# Fitting a helical minibinder to a ubiquitin-conjugating enzyme family protein

This site posed a mixed chemical problem: its loops and helices placed hydrophobic side chains among acidic and basic ones, so a partner had to cover nonpolar surface while accommodating both charges. The target was a ubiquitin-conjugating enzyme family protein from Anaeramoeba, and the binder had 85 residues.

Target sequence: MSDSDSSYSTSNEDPETSSGSEIIDDDDDEDYDSDDDFGFDAIKPTNEKREDKIDPVEDELAKRATTVATKALVKEFRAMKALGPEQGIKTELVKDDLFHWHVRLSDFDPKEGLQKDLLKTKDKNILLSVQFPEGFPFDPPYIRVVRPRFQFLTGHVTIGGAICTQLLTKSGWTPAYSMESVIIQLRAGMDEGKARLDLNRHDEYGEMEAKQAFMRFVSKYGWKV

Starting binder: MGEEYIEELIEEMEFALEFDEDELMKMFGNKKDLASYAGNILSSVKIGKKKGLAEEMENNKEFQEALKEFIEKMSKVLKRFEKLQ

Predicted starting complex, target first:
């Protein structure tokens, strides 16, 4: 499904100066917007804690990176909100955070077991958590299933709820992807993988269990994050 | 096929078995997340049995050994989380 060419432009930001994501060292705080879920190439931040004052150059580069991501996310979020209800995709911000979305997928093919399983659930939809890095759209979002739980080895959803596909890795991601196209591809992957739900489990996937499941597949296939 | 299901489940269990208890505690951070992860494995075994794999699982020595070790290690780590409460 490839026709969501709504005019998403991934690199229309003028002077993308430094993409200095490797400059920022933010390990000292809560692990809130941590980059412990998705790295990219082998650049490891050194553990350099310094000074009681923020380096003005580092601060300006971080502001520029955030501005690029914010503009891209506003455009993408508006496109997602404009989708008609018949598409079975509903997008909301989590706590008004532009960098964290909930996406609900509903109305799968009635011939598929996934849809039959969903009709037996309370909400009748799959809830995805989408977390965007500061380097978006040049870095992929982290997307995982929050609920319901999938049966093992179905739907391309890992045993911990992470969606492990090259599409969502640094090596397979392209800034040209619209979020609509990404979600449609994930939805299609669930059907292609013959997804079924574990109707005996009612709790949500935990964030740490999903992270570990994702890292297992990255390690197994040698992918870069 | 049933053979693939069992083989992949073994690999999932063996991945967790590669880590010692301290590493697992650090990876999962709390009792709830580790229990949920272990519960995924156990539920997948139960589902596999309901789908007709019960005899094949029972007769698969590698699977039974991995499952036994997995349950033992998860139980130990869960007890360690309880002691930190």
């Amino acid at each position: 499904m490839s026709d969501s060419d709504s005019s998403y432009s991934t690199s229309n930001e003028d002077p993308e100066t430094s993409s200095g994501s490797e400059i920022i060292d933010d390990d000292d705080d809560e692990d809130y917007d941590s980059d412990d879920d998705f790295g990219f190439d082998a650049i490891k931040p050194t553990n350099e804690k310094r000074e009681d004052k923020i380096d003005p150059v580092e601060d300006e580069l971080a502001k520029r990176a955030t501005t690029v991501a914010t503009k891209a996310l506003v455009k993408e979020f508006r496109a997602m909100k404009a989708l008609g209800p018949e598409q079975g995709i509903k997008t909301e911000l989590v706590k008004d955070d532009l960098f964290h979305w909930h996406v609900r997928l509903s109305d799968f093919d009635p011939k598929e077991g996934l849809q039959k399983d969903l009709l037996k659930t309370k909400d009748k939809n799959i809830l995805l958590s989408v977390q965007f890095p500061e380097g978006f759209p040049f870095d992929p979002p982290y997307i995982r299933v929050v609920r319901p739980r999938f049966q093992f080895l179905t739907g391309h959803v890992t045993i911990g709820g992470a969606i492990c596909t090259q599409l969502l890795t640094k090596s397979g991601w392209t800034p040209a992807y619209s979020m609509e196209s990404v979600i449609i591809q994930l939805r299609a992957g669930m059907d292609e993988g013959k997804a079924r739900l574990d109707l005996n489990r009612h709790d949500e996937y935990g964030e740490m269990e999903a992270k570990q499941a994702f890292m297992r597949f990255v390690s197994k296939y040698g992918w870069k994050v | 096929m049933g053979e693939e299901y069992i083989e992949e489940l073994i690999e999932e269990m063996e991945f967790a078995l590669e880590f010692d208890e301290d590493e697992l505690m650090k990876m999962f951070g709390n009792k709830k997340d580790l229990a949920s992860y272990a519960g995924n494995i156990l539920s997948s075994v139960k589902i596999g049995k309901k789908k007709g794999l019960a005899e094949e699982m029972e007769n698969n020595k590698e699977f039974q050994e991995a499952l036994k070790e997995f349950i033992e290690k998860m139980s130990k780590v869960l007890k360690r989380f309880e002691k930190l409460q």

All structures were modeled, and every binding effect is a prediction rather than a measurement.

Binder helix 1 lay against target Phe152, Leu153, Arg216 and Lys220, helix 2 met Glu209 and Gln212, and helix 3 ran across Ile159 and Arg201. Throughout, residues numbered above 85 belong to the target. Each mutant was built on and compared with the incumbent, the best design so far.

## Tyr5Phe

In the Tyr5Phe mutant, predicted recognition of the target was poorer than in the incumbent. Without its hydroxyl, this helix 1 ring still lay against Phe152 and also reached Leu153. However, binder Glu12 stopped packing against Arg216, and Asp33 lost its hydrogen bond to the Met208 backbone, possibly outweighing the gain.

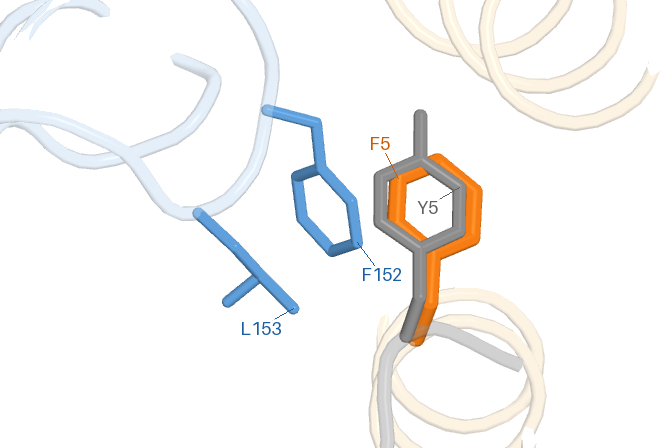
Tyr5Phe beside Phe152 and Leu153, with the old side chain gray, the new one orange and target residues blue. These views use one predicted model apiece and draw its polar contacts as dashes; the text counts only contacts that most of the models share.

## Lys50Leu and Lys51Tyr

This pair was predicted to leave the binder far less able to bind. On helix 3, Lys50 had grazed Asn200 and Lys51 had hydrogen-bonded to Gln151. The mutant had no reliable placement, so one can only suspect that this polar edge suited lysines better than bulky, uncharged replacements.

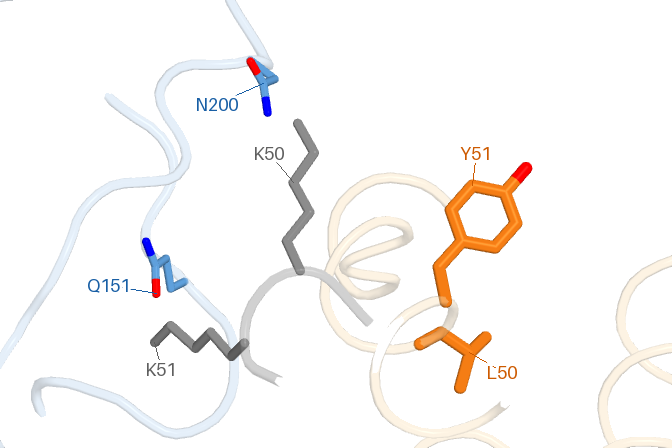
Lys50Leu and Lys51Tyr laid onto the earlier pose, with target Gln151 and Asn200.

## Glu8Ala and Glu11Asp

Calculations indicated that these helix 1 changes were roughly neutral toward complex formation. Ala8 still contacted Phe152 and Leu153 but could not pair with Lys220. Asp11 exchanged salt bridges to Arg216 and Lys220 for a backbone hydrogen bond to Arg216. These ion pairs seemed dispensable, as solvent-exposed ones often are.

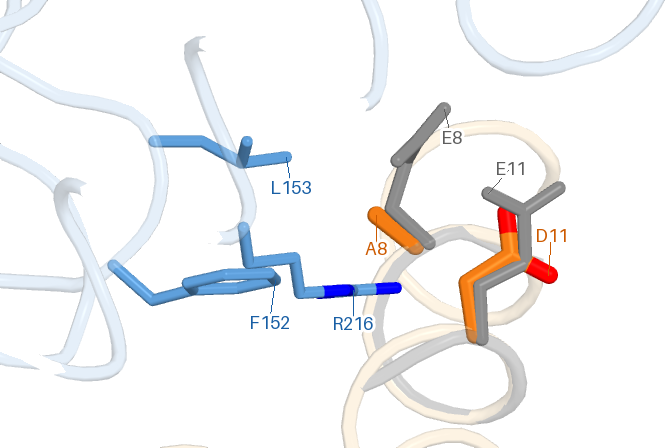
Glu8Ala and Glu11Asp near target Phe152, Leu153 and Arg216, with the old binder laid onto the new pose.

## Glu4Ile

With Glu4Ile introduced, computed affinity held about steady, although the binder shifted. Both side chains merely brushed Leu153 from the start of helix 1, so the added hydrophobicity probably found little to bury.

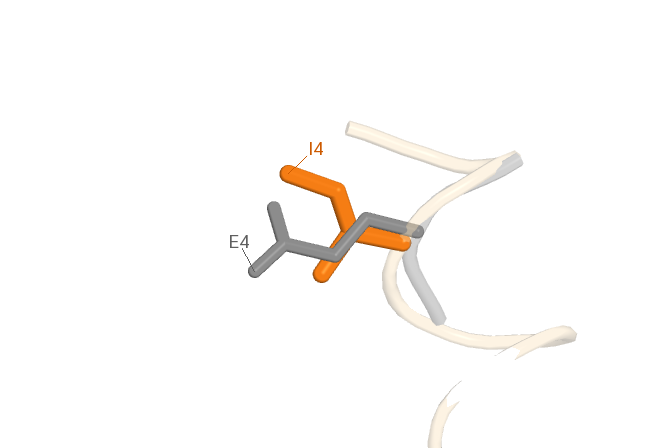
Glu4Ile, with the old binder laid onto the new pose and no target residue close enough to draw.

## Asn40Tyr and Ile41Ala

Introducing these helix 3 changes was predicted to lower binding sharply, and no dependable complex emerged. Asn40 had hydrogen-bonded to Arg149, Arg201, Glu209 and the Ile159 backbone, and both residues had packed against Ile159. Tyrosine may have crowded the polar network, or alanine may have left a gap.

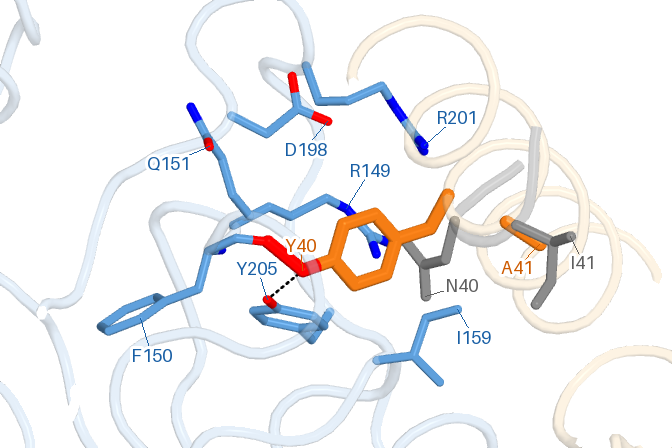
Asn40Tyr and Ile41Ala amid target residues including Arg149, Ile159, Asp198 and Arg201.

## Leu9Asp and Phe15Tyr

In this mutant, modeled recognition was far poorer than in the incumbent, with no trustworthy binding geometry. On helix 1, Leu9 had rested on Phe152 and Phe15 on Arg216. Putting a carboxylate against an aromatic face was the likelier fault, though the changes were not separated.

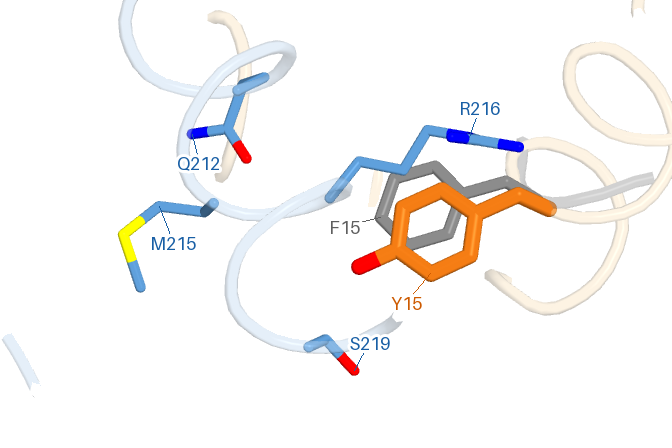
Phe15Tyr laid onto the earlier pose, near target Gln212, Met215, Arg216 and Ser219.

## Leu9Phe and Tyr37Arg

These changes were expected to leave the binder much less able to bind. Phe9 kept the Phe152 contact. On helix 3, Tyr37 had skimmed Glu209, and arginine only brushed Ile159, Glu209 and Ala213, forming no salt bridge. Binder Glu8 gained one with Arg216, but Ser36 lost its hydrogen bond to Asp203 and Ser44 left Phe152. Either larger side chain might have disturbed the seating of helix 3.

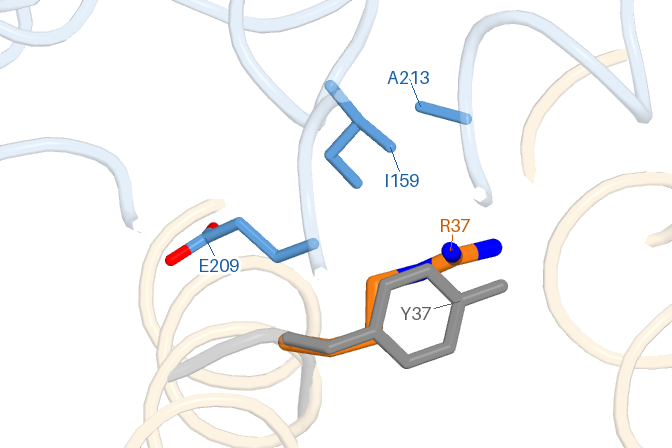
Tyr37Arg with target Ile159, Glu209 and Ala213.

## Glu8Val and Glu11Gln

Calculations indicated that this pair strongly disfavored complex formation. Val8 still touched Phe152 and Leu153, Gln11 hydrogen-bonded to Arg216 and Lys220, and binder Glu12 stopped packing against Arg216. Both residues lost their salt bridges, but that had been tolerated with Ala8 and Asp11. Valine's poor helix propensity or the greater loss of negative charge may have mattered.

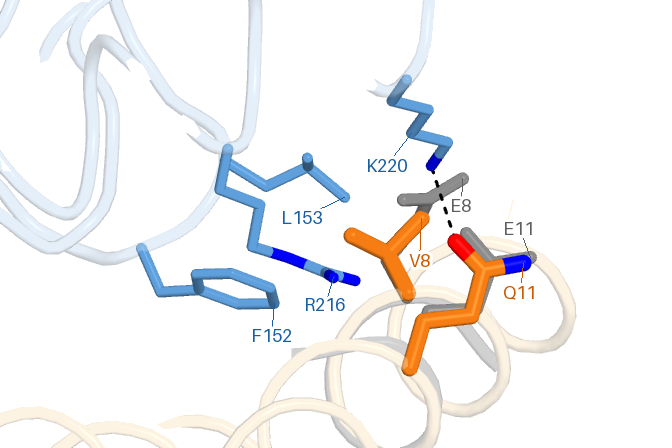
Glu8Val and Glu11Gln beside target Phe152, Leu153, Arg216 and Lys220.

## Tyr5Asp and Ser44Tyr

With these changes introduced, predicted affinity fell steeply and the binder found no convincing position. Tyr5 and Ser44 had both contacted Phe152, from helices 1 and 3. Replacing a ring with a charge could have cost packing, while tyrosine may have overfilled the serine's space.

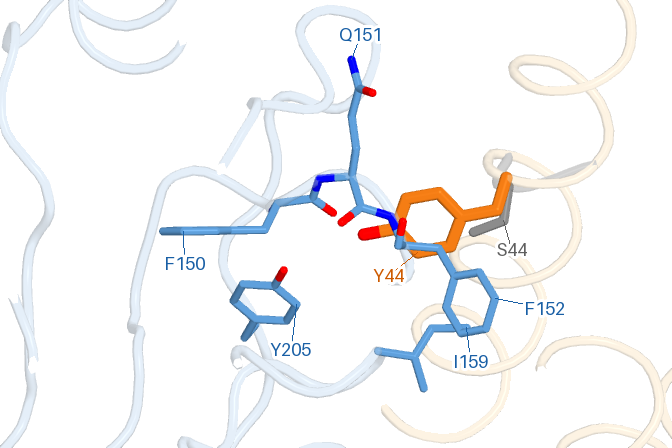
Ser44Tyr laid onto the earlier pose, near target residues including Gln151, Phe152 and Ile159.

## Phe28Ile and Ser44Leu

Introducing this pair was predicted to lower binding greatly. On helix 2, Phe28 had covered Glu209 and Gln212, whereas isoleucine only grazed Met208. Leu44 reached Ile159 as well as Phe152. The binder moved, gaining contacts through Glu8, Phe15 and Tyr37 but losing Glu12's packing on Phe152 and the hydrogen bonds from Met27 to Gln212 and Asp33 to Met208. Either change could have unseated it.

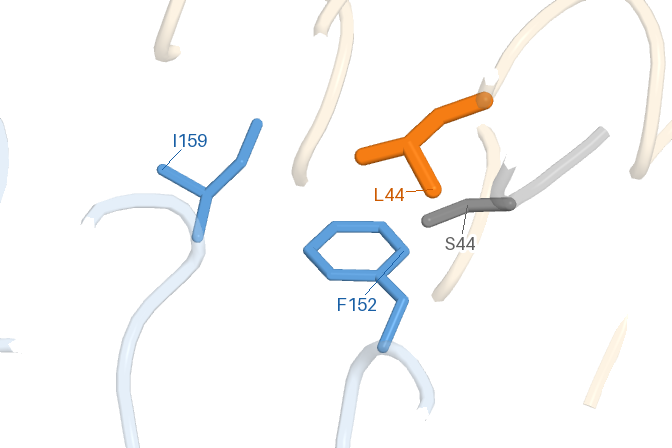
Ser44Leu with target Phe152 and Ile159.

## Asp33Glu

In the Asp33Glu mutant, predicted recognition was improved, and it became the incumbent. On helix 3, aspartate had packed against Met208 and hydrogen-bonded to its backbone. Glutamate also contacted Gly206 and bonded to the backbone along Glu207, Met208 and Glu209. The extra methylene apparently let the carboxylate cap this target helix, whose free amide groups suit an anion, despite the nearby charge of Glu209.

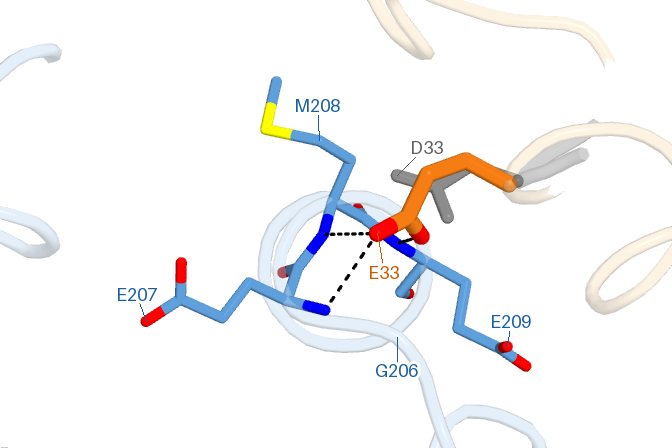
Asp33Glu with target Gly206, Glu207, Met208 and Glu209.

## Glu18Lys and Asn40Asp

This pair was predicted to leave the binder better able to bind, and both changes were carried forward. Position 18 on helix 1 made no stable contact before or after. Asp40 turned hydrogen bonds with Arg149 and Arg201 into salt bridges and bonded to the backbone of Gly160 instead of Ile159. Binder Tyr37 gained packing on Ile159, while Glu11 lost its bridge to Arg216. Pairing with the arginines plausibly outweighed repulsion from Asp198 and Glu209, though Lys18 may have contributed.

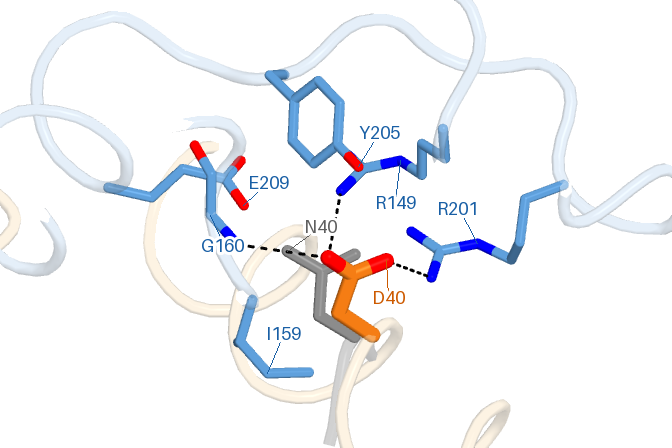
Asn40Asp among target residues including Arg149, Gly160, Arg201 and Glu209.

## Glu12Tyr

Calculations indicated that Glu12Tyr disfavored complex formation. The helix 1 glutamate had packed against Phe152 and Ile159 while forming a salt bridge with Arg216. Tyrosine contacted all of them but offered Arg216 a neutral hydrogen bond. The binder shifted, and Glu8 and Glu11 paired with Arg216, apparently without compensating.

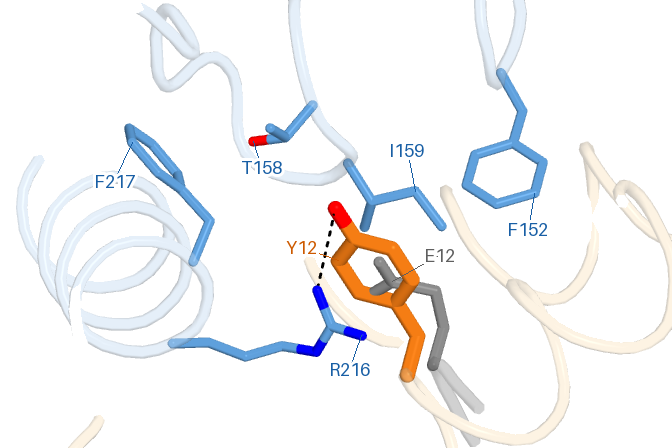
Glu12Tyr near target residues including Phe152, Ile159 and Arg216.

## Gly39Ala

With Gly39Ala introduced, computed affinity stayed about level, and the incumbent remained. This helix 3 glycine's backbone had hydrogen-bonded to Arg201, which alanine only brushed, and binder Asp40 lost its bond to Gly160. Alanine's greater helix propensity may have offset these losses.

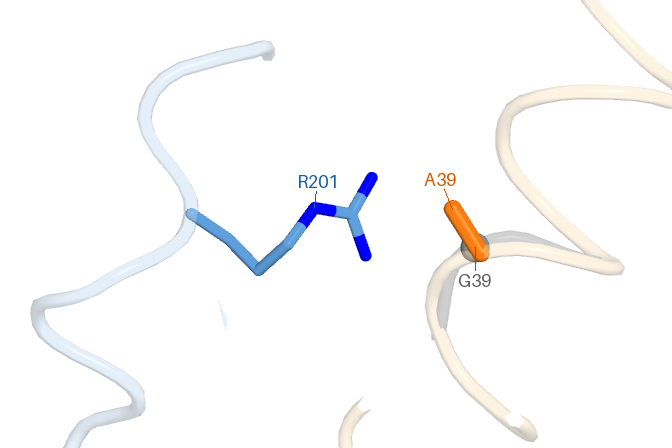
Gly39Ala beside target Arg201.

## Phe15Tyr and Ala16Met

Introducing these helix 1 changes was predicted to raise binding, giving a new incumbent. Tyr15 lay on Arg216 as phenylalanine had, and neither residue at 16 held a target contact. The binder shifted, letting Tyr37 pack against Gly160 and Glu209 and form a backbone hydrogen bond to Glu209. The benefit may have been indirect and could belong to either change. The result also strengthened the earlier suspicion of Leu9Asp.

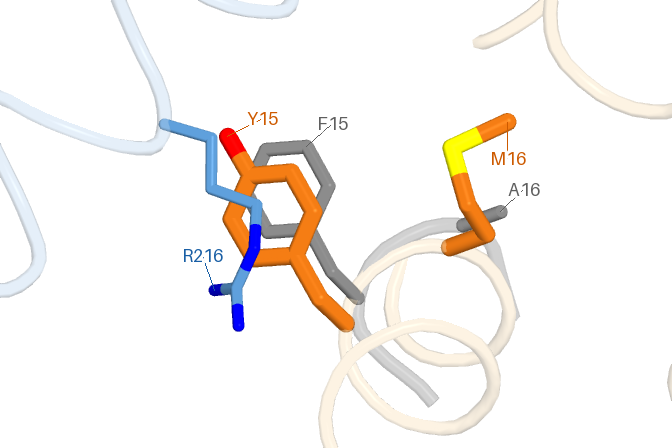
Phe15Tyr and Ala16Met with target Arg216.

## Glu8Gln

In the Glu8Gln mutant, predicted recognition was about equal to that of the incumbent, and the change was not kept. Glutamine preserved the packing on Phe152 and Leu153 and replaced the Lys220 salt bridge with a hydrogen bond, again suggesting that this charge was optional.

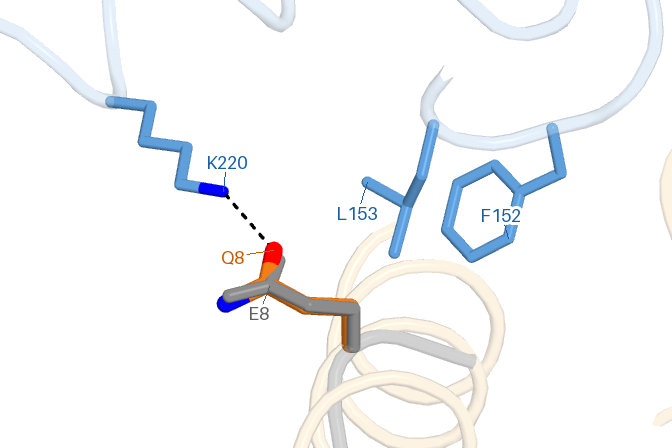
Glu8Gln with target Phe152, Leu153 and Lys220.

## The resulting design

The best design carried Phe15Tyr, Ala16Met, Glu18Lys, Asp33Glu and Asn40Asp. It was predicted to bind far better than the starting binder, with a confidently modeled interface.

Final binder: MGEEYIEELIEEMEYMLKFDEDELMKMFGNKKELASYAGDILSSVKIGKKKGLAEEMENNKEFQEALKEFIEKMSKVLKRFEKLQ

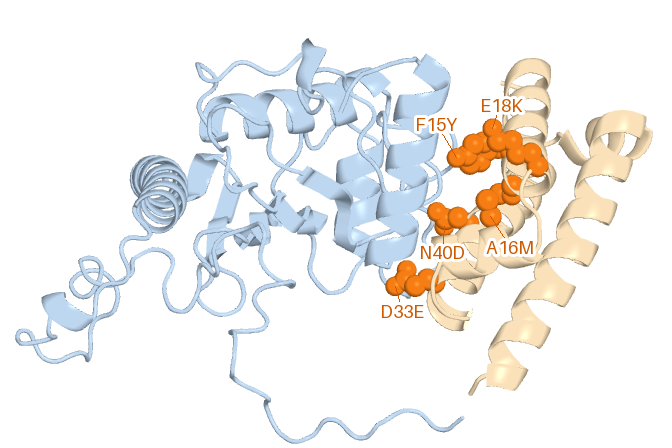
The final complex, with the target pale blue, the binder pale orange and changed side chains as orange spheres.

## What this target wants

The predictions favored well-placed carboxylates on the binder: Glu33 reaching the target backbone at Met208 and Glu209, Asp40 engaging Arg149 and Arg201, and Glu12 pairing with Arg216. Around target Phe152, they favored keeping Tyr5, Leu9 and a small Ser44. The preferred model also held Ile41 and Tyr37 against Ile159, an aromatic residue at 15 on Arg216, Phe28 over Gln212 and Lys51 at Gln151. Binder positions 4, 8, 11 and 39 tolerated some substitutions, though not Val8 with Gln11.

The predictions argued against aspartate at 5 or 9, bulk at 40 or 44, arginine at 37 and replacing both lysines at 50 and 51. These warnings came from paired changes, so each remains an inference about which partner was responsible.